Biochemist: The target is a bacterial CENP-V/GFA domain-containing protein, and the binder is a nanobody. Where do they meet?

Target sequence: MSDLEGGCACGSVRYKITQPPIAVGVCHCRQCQYSSGGGPNYVALAPRTAFELTKGYPKGFKSAGGSGSDVERVFCPECGTPLYSDPASMPFLAVKVGSLDDPSALSPAMHIWTAEAPPWHQMTPGLPAFPQGPPG

Starting nanobody: QVQLVESGGGLVQAGGSLRLSCAASGSISSIFGMGWYRQAPGKQRDFLAVIASGGNTFYADSVKGRFTISRDNAKNTAYLQMNSLKVEDTAVYYCAAFDLSGDFDDYWGQGTQVTVSS

A model of the two together, with the target as the first chain:
């Protein structure tokens, strides 16, 4: 796979992803609704060693996740574009697909946490949808 | 609440093999991925391998080619097959599970000791 490139709407922050994401999906949980302003999150899980900032300095908001581990939610301070979440205990970053230069370069494979979706969140026809996580 | 129980640790000679198991129970329907980490005395915990529920895997460079992660979905169990073990692989090995909601919940086992003797 060639590198994926992305960044914020204003161009102040840029990044690249140099290895295939571990997973691409749509998360409907309440936290994702807050972070997306009402929609689900469209997320690509990039290995940490595959993610590289190439321009600018994004800002992070650090908080505790549901189990108490640190999560940093990273965005462009100049234009507000959300870029990725950085859960400190995990081996990947959760990159927001909407911040890629070409979001259609990736396709979500599933919907998760649909039990928390309001009735007006639409699920993609033909994709598996799970009330919580996908079955193991 | 997810509970993880590791097994399969022990003493092994260098060059040998071990297979670690991690059984998940509790609210497991929320679990997206399972992984293995290790921590040697005085060192930070190191990532080794992760397997997503769809079967995709990712390995740390230090163990590529020697360690294999796998998952038995019917038993909700992840495995780490460790081959060609070296003395420097001596550590406590931890299983982790991740639910990957926007809360990014993580769950950890108690750890199992692996000791590789020369």
């Amino acid at each position: 796979m060639s590198d994926l490139e992305g960044g914020c709407a204003c161009g102040s922050v840029r990044y690249k992803i140099t290895q295939p994401p571990i997973a691409v999906g749509v998360c409907h949980c309440r936290q994702c609704q807050y972070s997306s302003g009402g929609g689900p999150n469209y997320v690509a899980l990039a290995p940490r060693t595959a993610f590289e900032l190439t321009k600018g300095y994004p800002k992070g908001f650090k908080s505790a996740g549901g189990s108490g581990s640190d999560v940093e939610r990273v965005f462009c301070p100049e234009c507000g574009t959300p870029l990725y979440s950085d859960p400190a205990s995990m081996p990947f970053l959760a990159v927001k697909v909407g911040s890629l230069d070409d979001p259609s370069a990736l396709s979500p494979a599933m919907h998760i946490w649909t039990a928390e979706a309001p009735p007006w969140h639409q699920m993609t026809p033909g994709l598996p949808a799970f009330p919580q996580g996908p079955p193991g | 609440q997810v509970q993880l129980v590791e097994s399969g640790g022990g003493l092994v000679q260098a060059g040998g093999s071990l297979r670690l198991s991690c059984a998940a129970s509790g609210s497991i329907s929320s679990i997206f991925g399972m992984g293995w980490y290790r921590q040697a005395p005085g060192k930070q915990r190191d990532f080794l391998a992760v397997i997503a529920s769809g079967g995709n895997t990712f390995y740390a460079d230090s163990v590529k080619g020697r360690f294999t992660i796998s998952r038995d979905n019917a038993k909700n169990t992840a495995y780490l097959q460790m081959n060609s073990l070296k003395v420097e692989d001596t550590a406590v090995y931890y299983c982790a599970a991740f639910d990957l909601s926007g809360d990014f919940d993580d769950y950890w086992g108690q750890g199992t000791q692996v000791t590789v003797s020369s």

Structural biologist: The site consists mainly of target strands and loops, including a hydrophobic stretch around L45, M90 and F92 and the proline-rich C-terminal tail. All complexes here are modeled, and all binding outcomes are predictions, not measurements. Numbering runs sequentially along each chain, without an antibody scheme.

Biochemist: The starting nanobody is our working design. Is the S101N, F104Y mutant an upgrade or a downgrade?

Structural biologist: A predicted downgrade. In CDR3, N101 keeps serine's contacts with target C29 and W113, but Y104 trades target S85 and A94 for F92 as the pose shifts. New salt bridges from binder D103 apparently don't compensate.

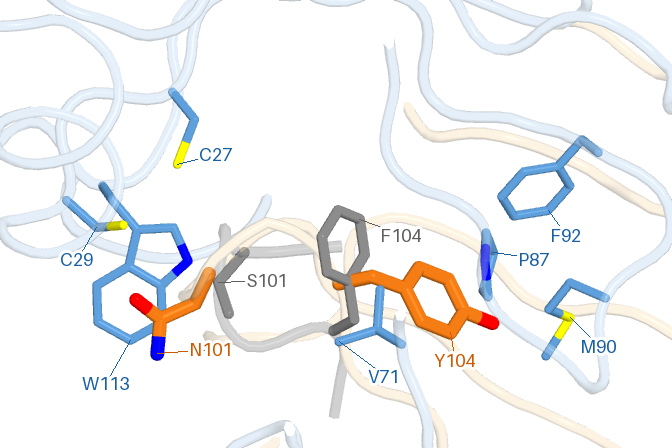
F104Y and S101N near target V71, M90 and W113, with old side chains gray, new ones orange and target residues blue. Throughout, dashed lines are the polar contacts of just the one model drawn; the description keeps to bonds found in a majority of the models.

Biochemist: Any binding penalty from F32I, G102L and F104N?

Structural biologist: Yes, a large predicted penalty. The pose changes: L102 drops glycine's backbone hydrogen bond to target R73 and occupies much of binder F104's hydrophobic patch, while polar N104 moves to target W113. In CDR1, I32 loses target P134.

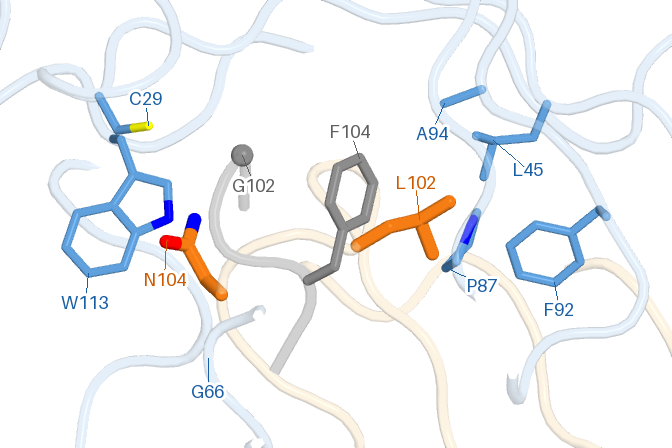
F104N and G102L with target L45, P87, F92 and W113.

Biochemist: Would F32L, D99Q, F104L and D106P leave binding unaffected?

Structural biologist: No, predicted binding drops sharply. No reliable complex emerges, so the new contacts are unknown. Proline at CDR3 position 106 cannot reproduce aspartate's side-chain hydrogen bonds to target S67, S69 and S89, which may contribute.

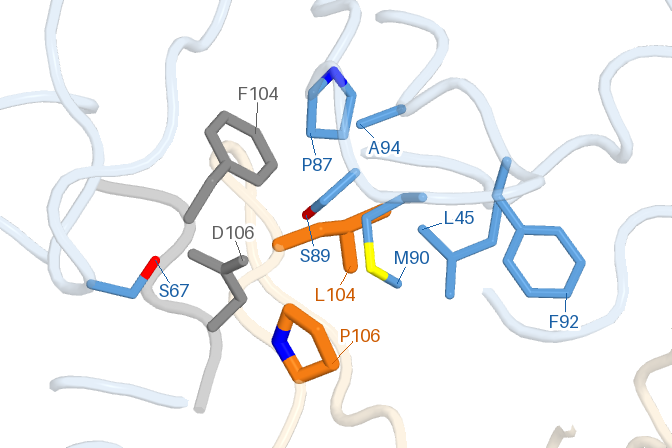
F104L and D106P with target S67, P87, S89 and M90.

Biochemist: Say whether S30G, F32I, F98I and F104Y raise binding.

Structural biologist: They don't; they lower it in the model. In a shifted pose, I32 loses target L45 and P134, and G30 only grazes target W113. In CDR3, I98 swaps target P91 for L45, and Y104 retains just target V71 and P87.

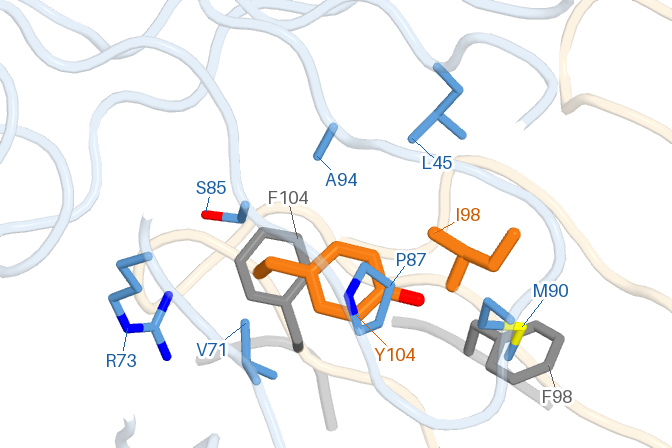
F104Y and F98I with target L45, V71, P87 and M90.

Biochemist: Is the F58E, F98Y mutant expected to keep, gain or lose binding?

Structural biologist: Expected to lose it. E58 in CDR2 still meets target I22 and P47, and Y98 still meets target M90 and P91, so these contacts explain little. Perhaps the added polarity suits those nonpolar partners poorly.

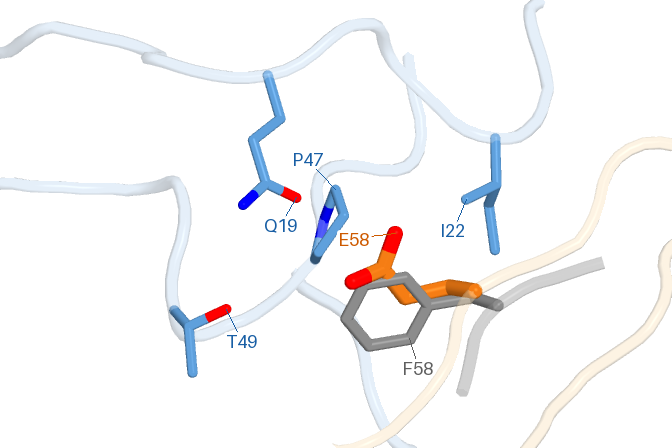
F58E with target Q19, I22, P47 and T49.

Biochemist: Is V50I with F58W an upgrade or a downgrade?

Structural biologist: Neither; a predicted sideways move. Both larger CDR2 side chains keep their partners, with I50 adding target F92 and W58 adding target Q19, while binder F98 loses target P91. The working design stays unchanged.

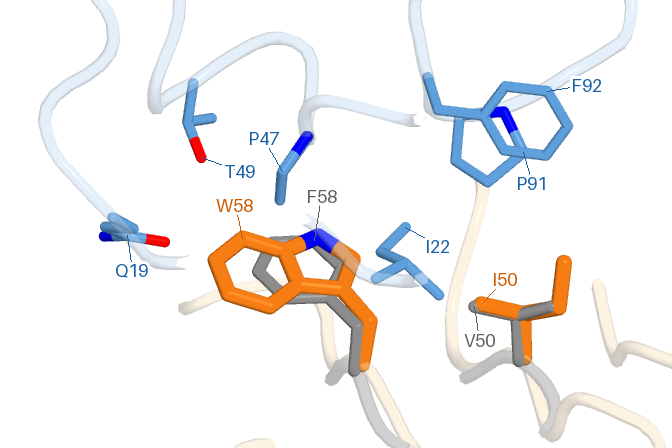
F58W and V50I with target Q19, I22, P91 and F92.

Biochemist: Any penalty from S29T, S101G and D106I?

Structural biologist: Yes, a predicted penalty, with a shifted pose. T29 in CDR1 loses the hydrogen bonds to target Q132 and G133, and G101 hardly reaches target W113. I106 rests against target S89 and M90, probably a poor exchange for aspartate's hydrogen bonds to the serines.

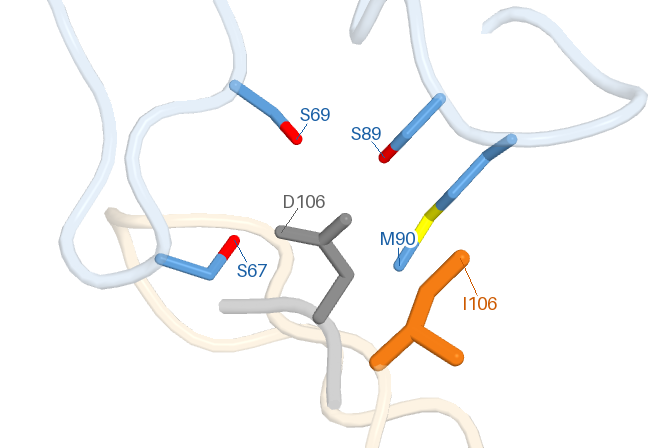
D106I with target S67, S69, S89 and M90.

Biochemist: Is it true that S101W and F104D would leave binding unaffected?

Structural biologist: No, computed binding falls steeply, with no trustworthy pose to inspect. Plausibly, a charge is unwelcome where binder F104 lies against target V71, P87 and M90, and tryptophan may crowd serine's space.

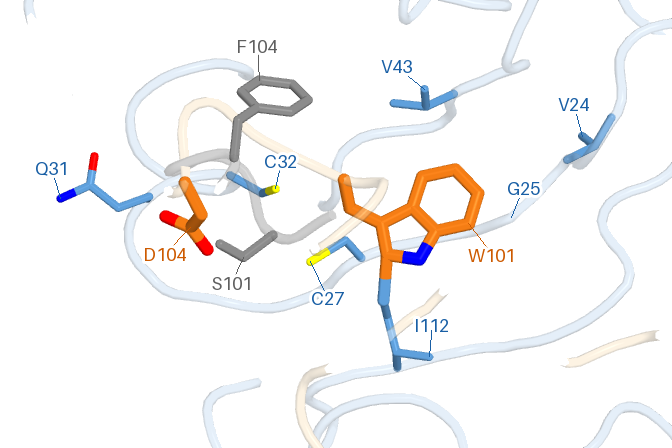
S101W and F104D with target C27, V43 and I112.

Biochemist: Do S53W, F104Y and D105R raise binding?

Structural biologist: They do in the prediction, and this becomes the working design. In CDR2, S53 touches only target P134; W53 adds target M110, F130 and a hydrogen bond to the P135 backbone. Y104 keeps all of phenylalanine's partners this time, while R105 stays against target G66 but loses aspartate's hydrogen bonds. Tryptophan's reach may explain the gain, though it isn't isolated.

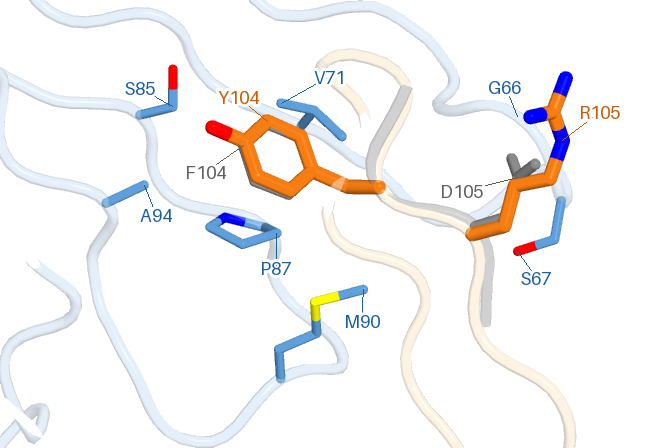
F104Y and D105R with target G66, V71, P87 and M90.

Biochemist: Should G33I with D103N keep, gain or lose binding?

Structural biologist: A gain is predicted, and both carry forward. G33 in CDR1 has no stable partner, whereas I33 reaches target L45 and F92, apparently filling hydrophobic space and taking over L45 from binder F32. N103 preserves the backbone hydrogen bond with target G66.

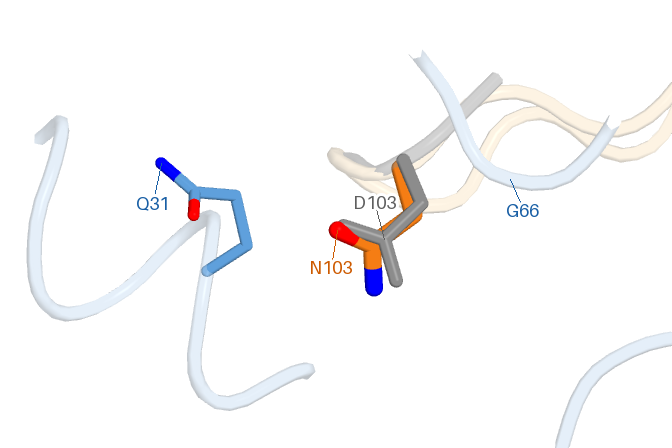
D103N with target Q31 and G66.

Biochemist: Are I33T, D99Y, G102L and N103L an upgrade or a downgrade?

Structural biologist: A large predicted downgrade. T33 loses target L45, and L102 presses against target C29, Q31, C32 and R73 without glycine's hydrogen bond. Y99 settles against target W113, and L103 keeps its backbone bond. Both G102L mutants fare badly, suggesting that position needs glycine's small size or flexibility.

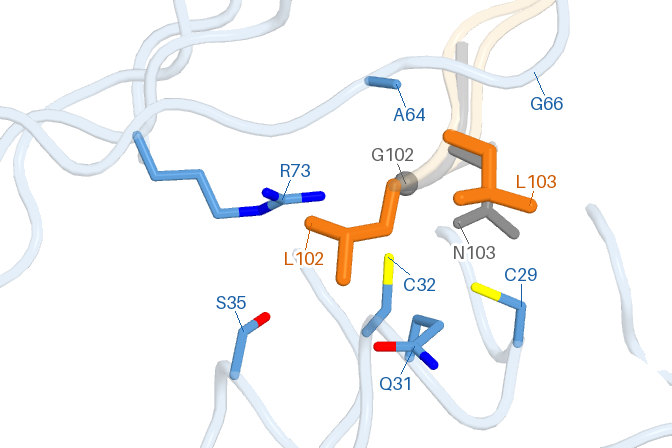
G102L and N103L with target C29, Q31, G66 and R73.

Biochemist: Any binding penalty from A52K, W53R and F98W?

Structural biologist: Yes, a heavy one in the model. K52 puts a charge beside target I22, and R53 leaves target M110 for the tail's tip. W98 gains a hydrogen bond to target S89 but loses target F92, as do binder I33 and L100. Disrupted hydrophobic packing is a likely cause.

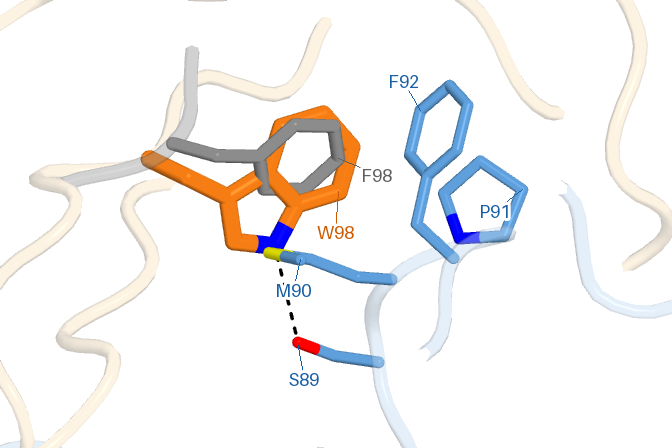
F98W with target S89, M90, P91 and F92.

Biochemist: Would F32L and S101P leave binding unaffected?

Structural biologist: No, predicted binding drops. L32 adds target M110, but P101 moves from target C29 and W113 to C27, V43 and I112. Neighboring binder G102 loses its hydrogen bond to target R73, suggesting that proline distorts the loop.

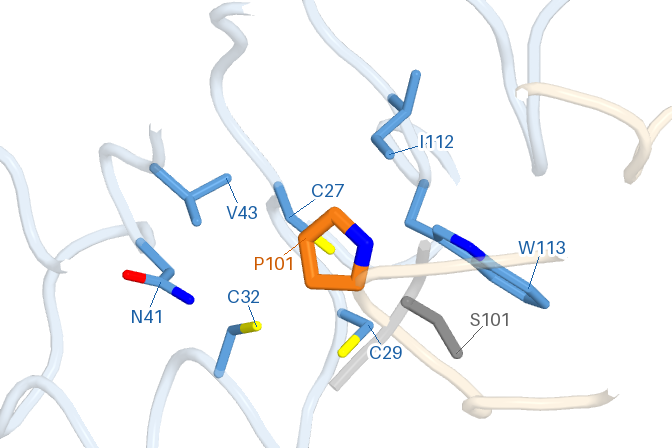
S101P with target C27, V43, I112 and W113.

Biochemist: Say whether S27I, I31Y, Y104I and D106N raise binding.

Structural biologist: They don't; modeled binding is far lower. I104 loses the ring's contacts with target S85 and A94, perhaps underfilling that patch, while N106 still hydrogen-bonds to target S67. In CDR1, I27 meets target P135 and Y31 finds no lasting partner.

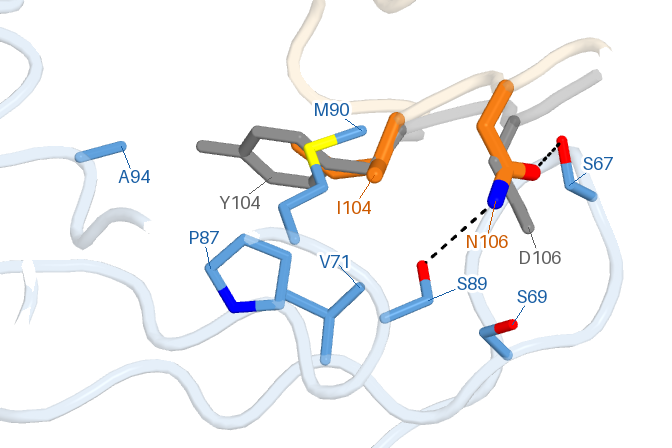
Y104I and D106N with target S67, V71, P87 and A94.

Biochemist: Is the S30G, F32L, F58H, L100V mutant expected to keep, gain or lose binding?

Structural biologist: Expected to gain, making it the working design. H58 keeps a ring against target I22 and P47 and adds a hydrogen bond to target Q19, a plausible benefit. L32 adds target M110, V100 retains target L45 and F92, and G30 only skims the tail. The credit belongs to the set.

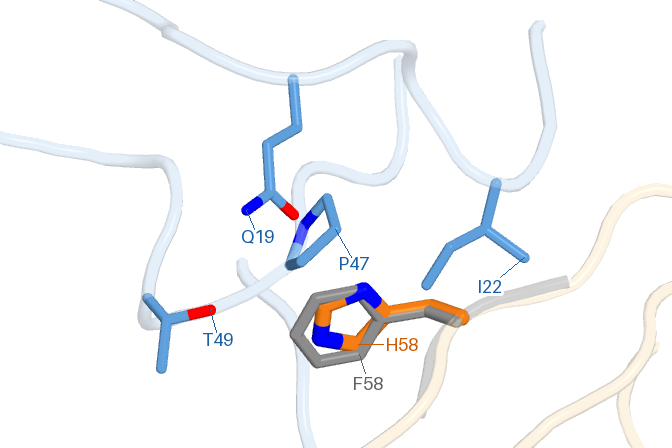
F58H with target Q19, I22 and P47.

Biochemist: Are I33P, W53F, H58Y and V100L an upgrade or a downgrade?

Structural biologist: A predicted downgrade. P33 largely withdraws from target L45 and F92, although L100 keeps both. F53 leaves the target's tail prolines for M110, and Y58 gives up target Q19 and I22 while hydrogen-bonding to T49. Any of these losses could matter.

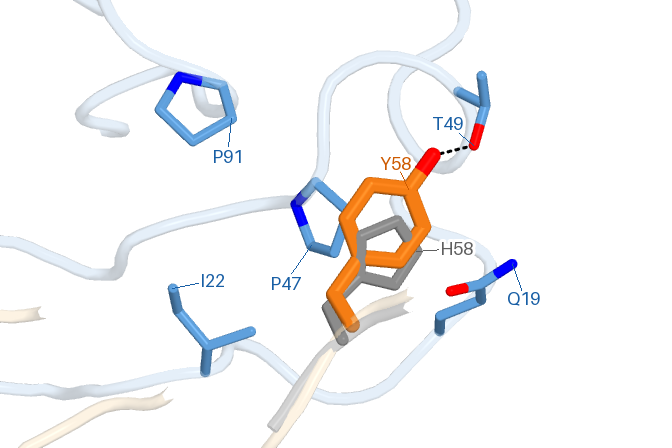
H58Y with target Q19, I22, P47 and T49.

Biochemist: Any penalty from G30Y and L32I?

Structural biologist: None predicted, and no bonus either. Y30 adds hydrogen bonds to the target backbone at Q132 and G133, and I32 trades target P134 for I112 and F130. Binder W53 also loses target P134, perhaps offsetting the additions. Neither mutation is kept.

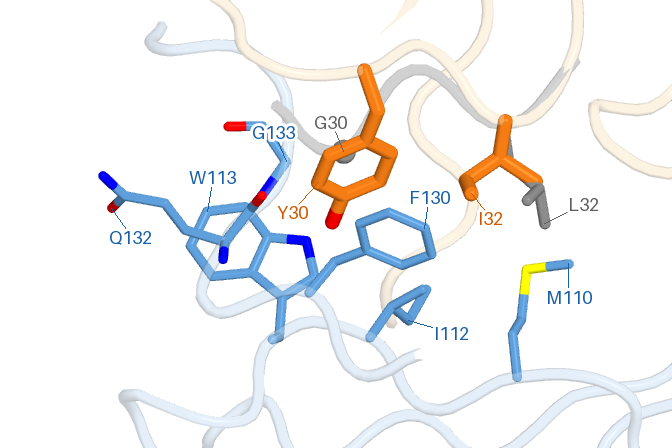
G30Y and L32I near target M110, F130 and Q132, with the old binder laid onto the new pose.

Biochemist: Is it true that I33L, G54D, D99E and D106S would leave binding unaffected?

Structural biologist: Yes, essentially unaffected in the model, so the working design stands. S106 keeps hydrogen bonds to target S67 and S89, and E99 lies against target W113. L33 retains target F92 but loses L45, and D54 in CDR2 merely brushes target A109.

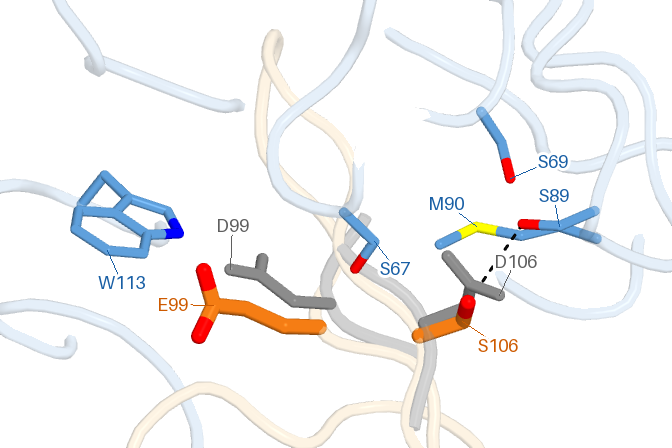
D106S and D99E with target S67, S89 and W113.

Biochemist: Which design comes out best overall?

Structural biologist: The one carrying S30G, F32L, G33I, S53W, F58H, L100V, D103N, F104Y and D105R. Its predicted binding is far better than the starting nanobody's, and its interface is modeled with confidence.

Final sequence: QVQLVESGGGLVQAGGSLRLSCAASGSISGILIMGWYRQAPGKQRDFLAVIAWGGNTHYADSVKGRFTISRDNAKNTAYLQMNSLKVEDTAVYYCAAFDVSGNYRDYWGQGTQVTVSS

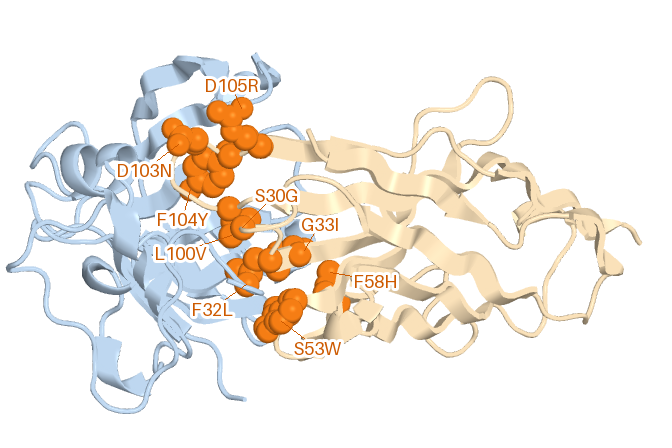
The whole final complex, target pale blue and binder pale orange, with side chains that differ from the start as orange spheres.

Biochemist: What does this target want from a binder?

Structural biologist: Every mutant combines mutations, so individual preferences are inferences. The predictions favor a hydrophobic center: binder I33 and V100 against target L45 and F92, and binder F98 across target M90, P91 and F92. They favor phenylalanine or tyrosine at binder 104, spanning target V71, S85, P87, M90 and A94. Tyrosine appears in both gains and losses, but every mutant lacking an aromatic ring there fares far worse.

Around that center, they favor binder W53 and a hydrophobic residue at 32 against the target's tail, and a ring at binder 58, where histidine also hydrogen-bonds to target Q19. CDR3 supplies backbone hydrogen bonds from G102 to target R73 and from N103 to target G66, plus a small polar side chain at 106, aspartate or serine, for the target's serines.

The predictions argue against leucine at binder 102, proline or tryptophan at 101, isoleucine or proline at 106, and charges at 52, 53 or 58 beside hydrophobic partners. Extra contacts at the rim don't necessarily improve predicted binding; the favored designs add them while keeping the central packing and CDR3's backbone hydrogen bonds intact.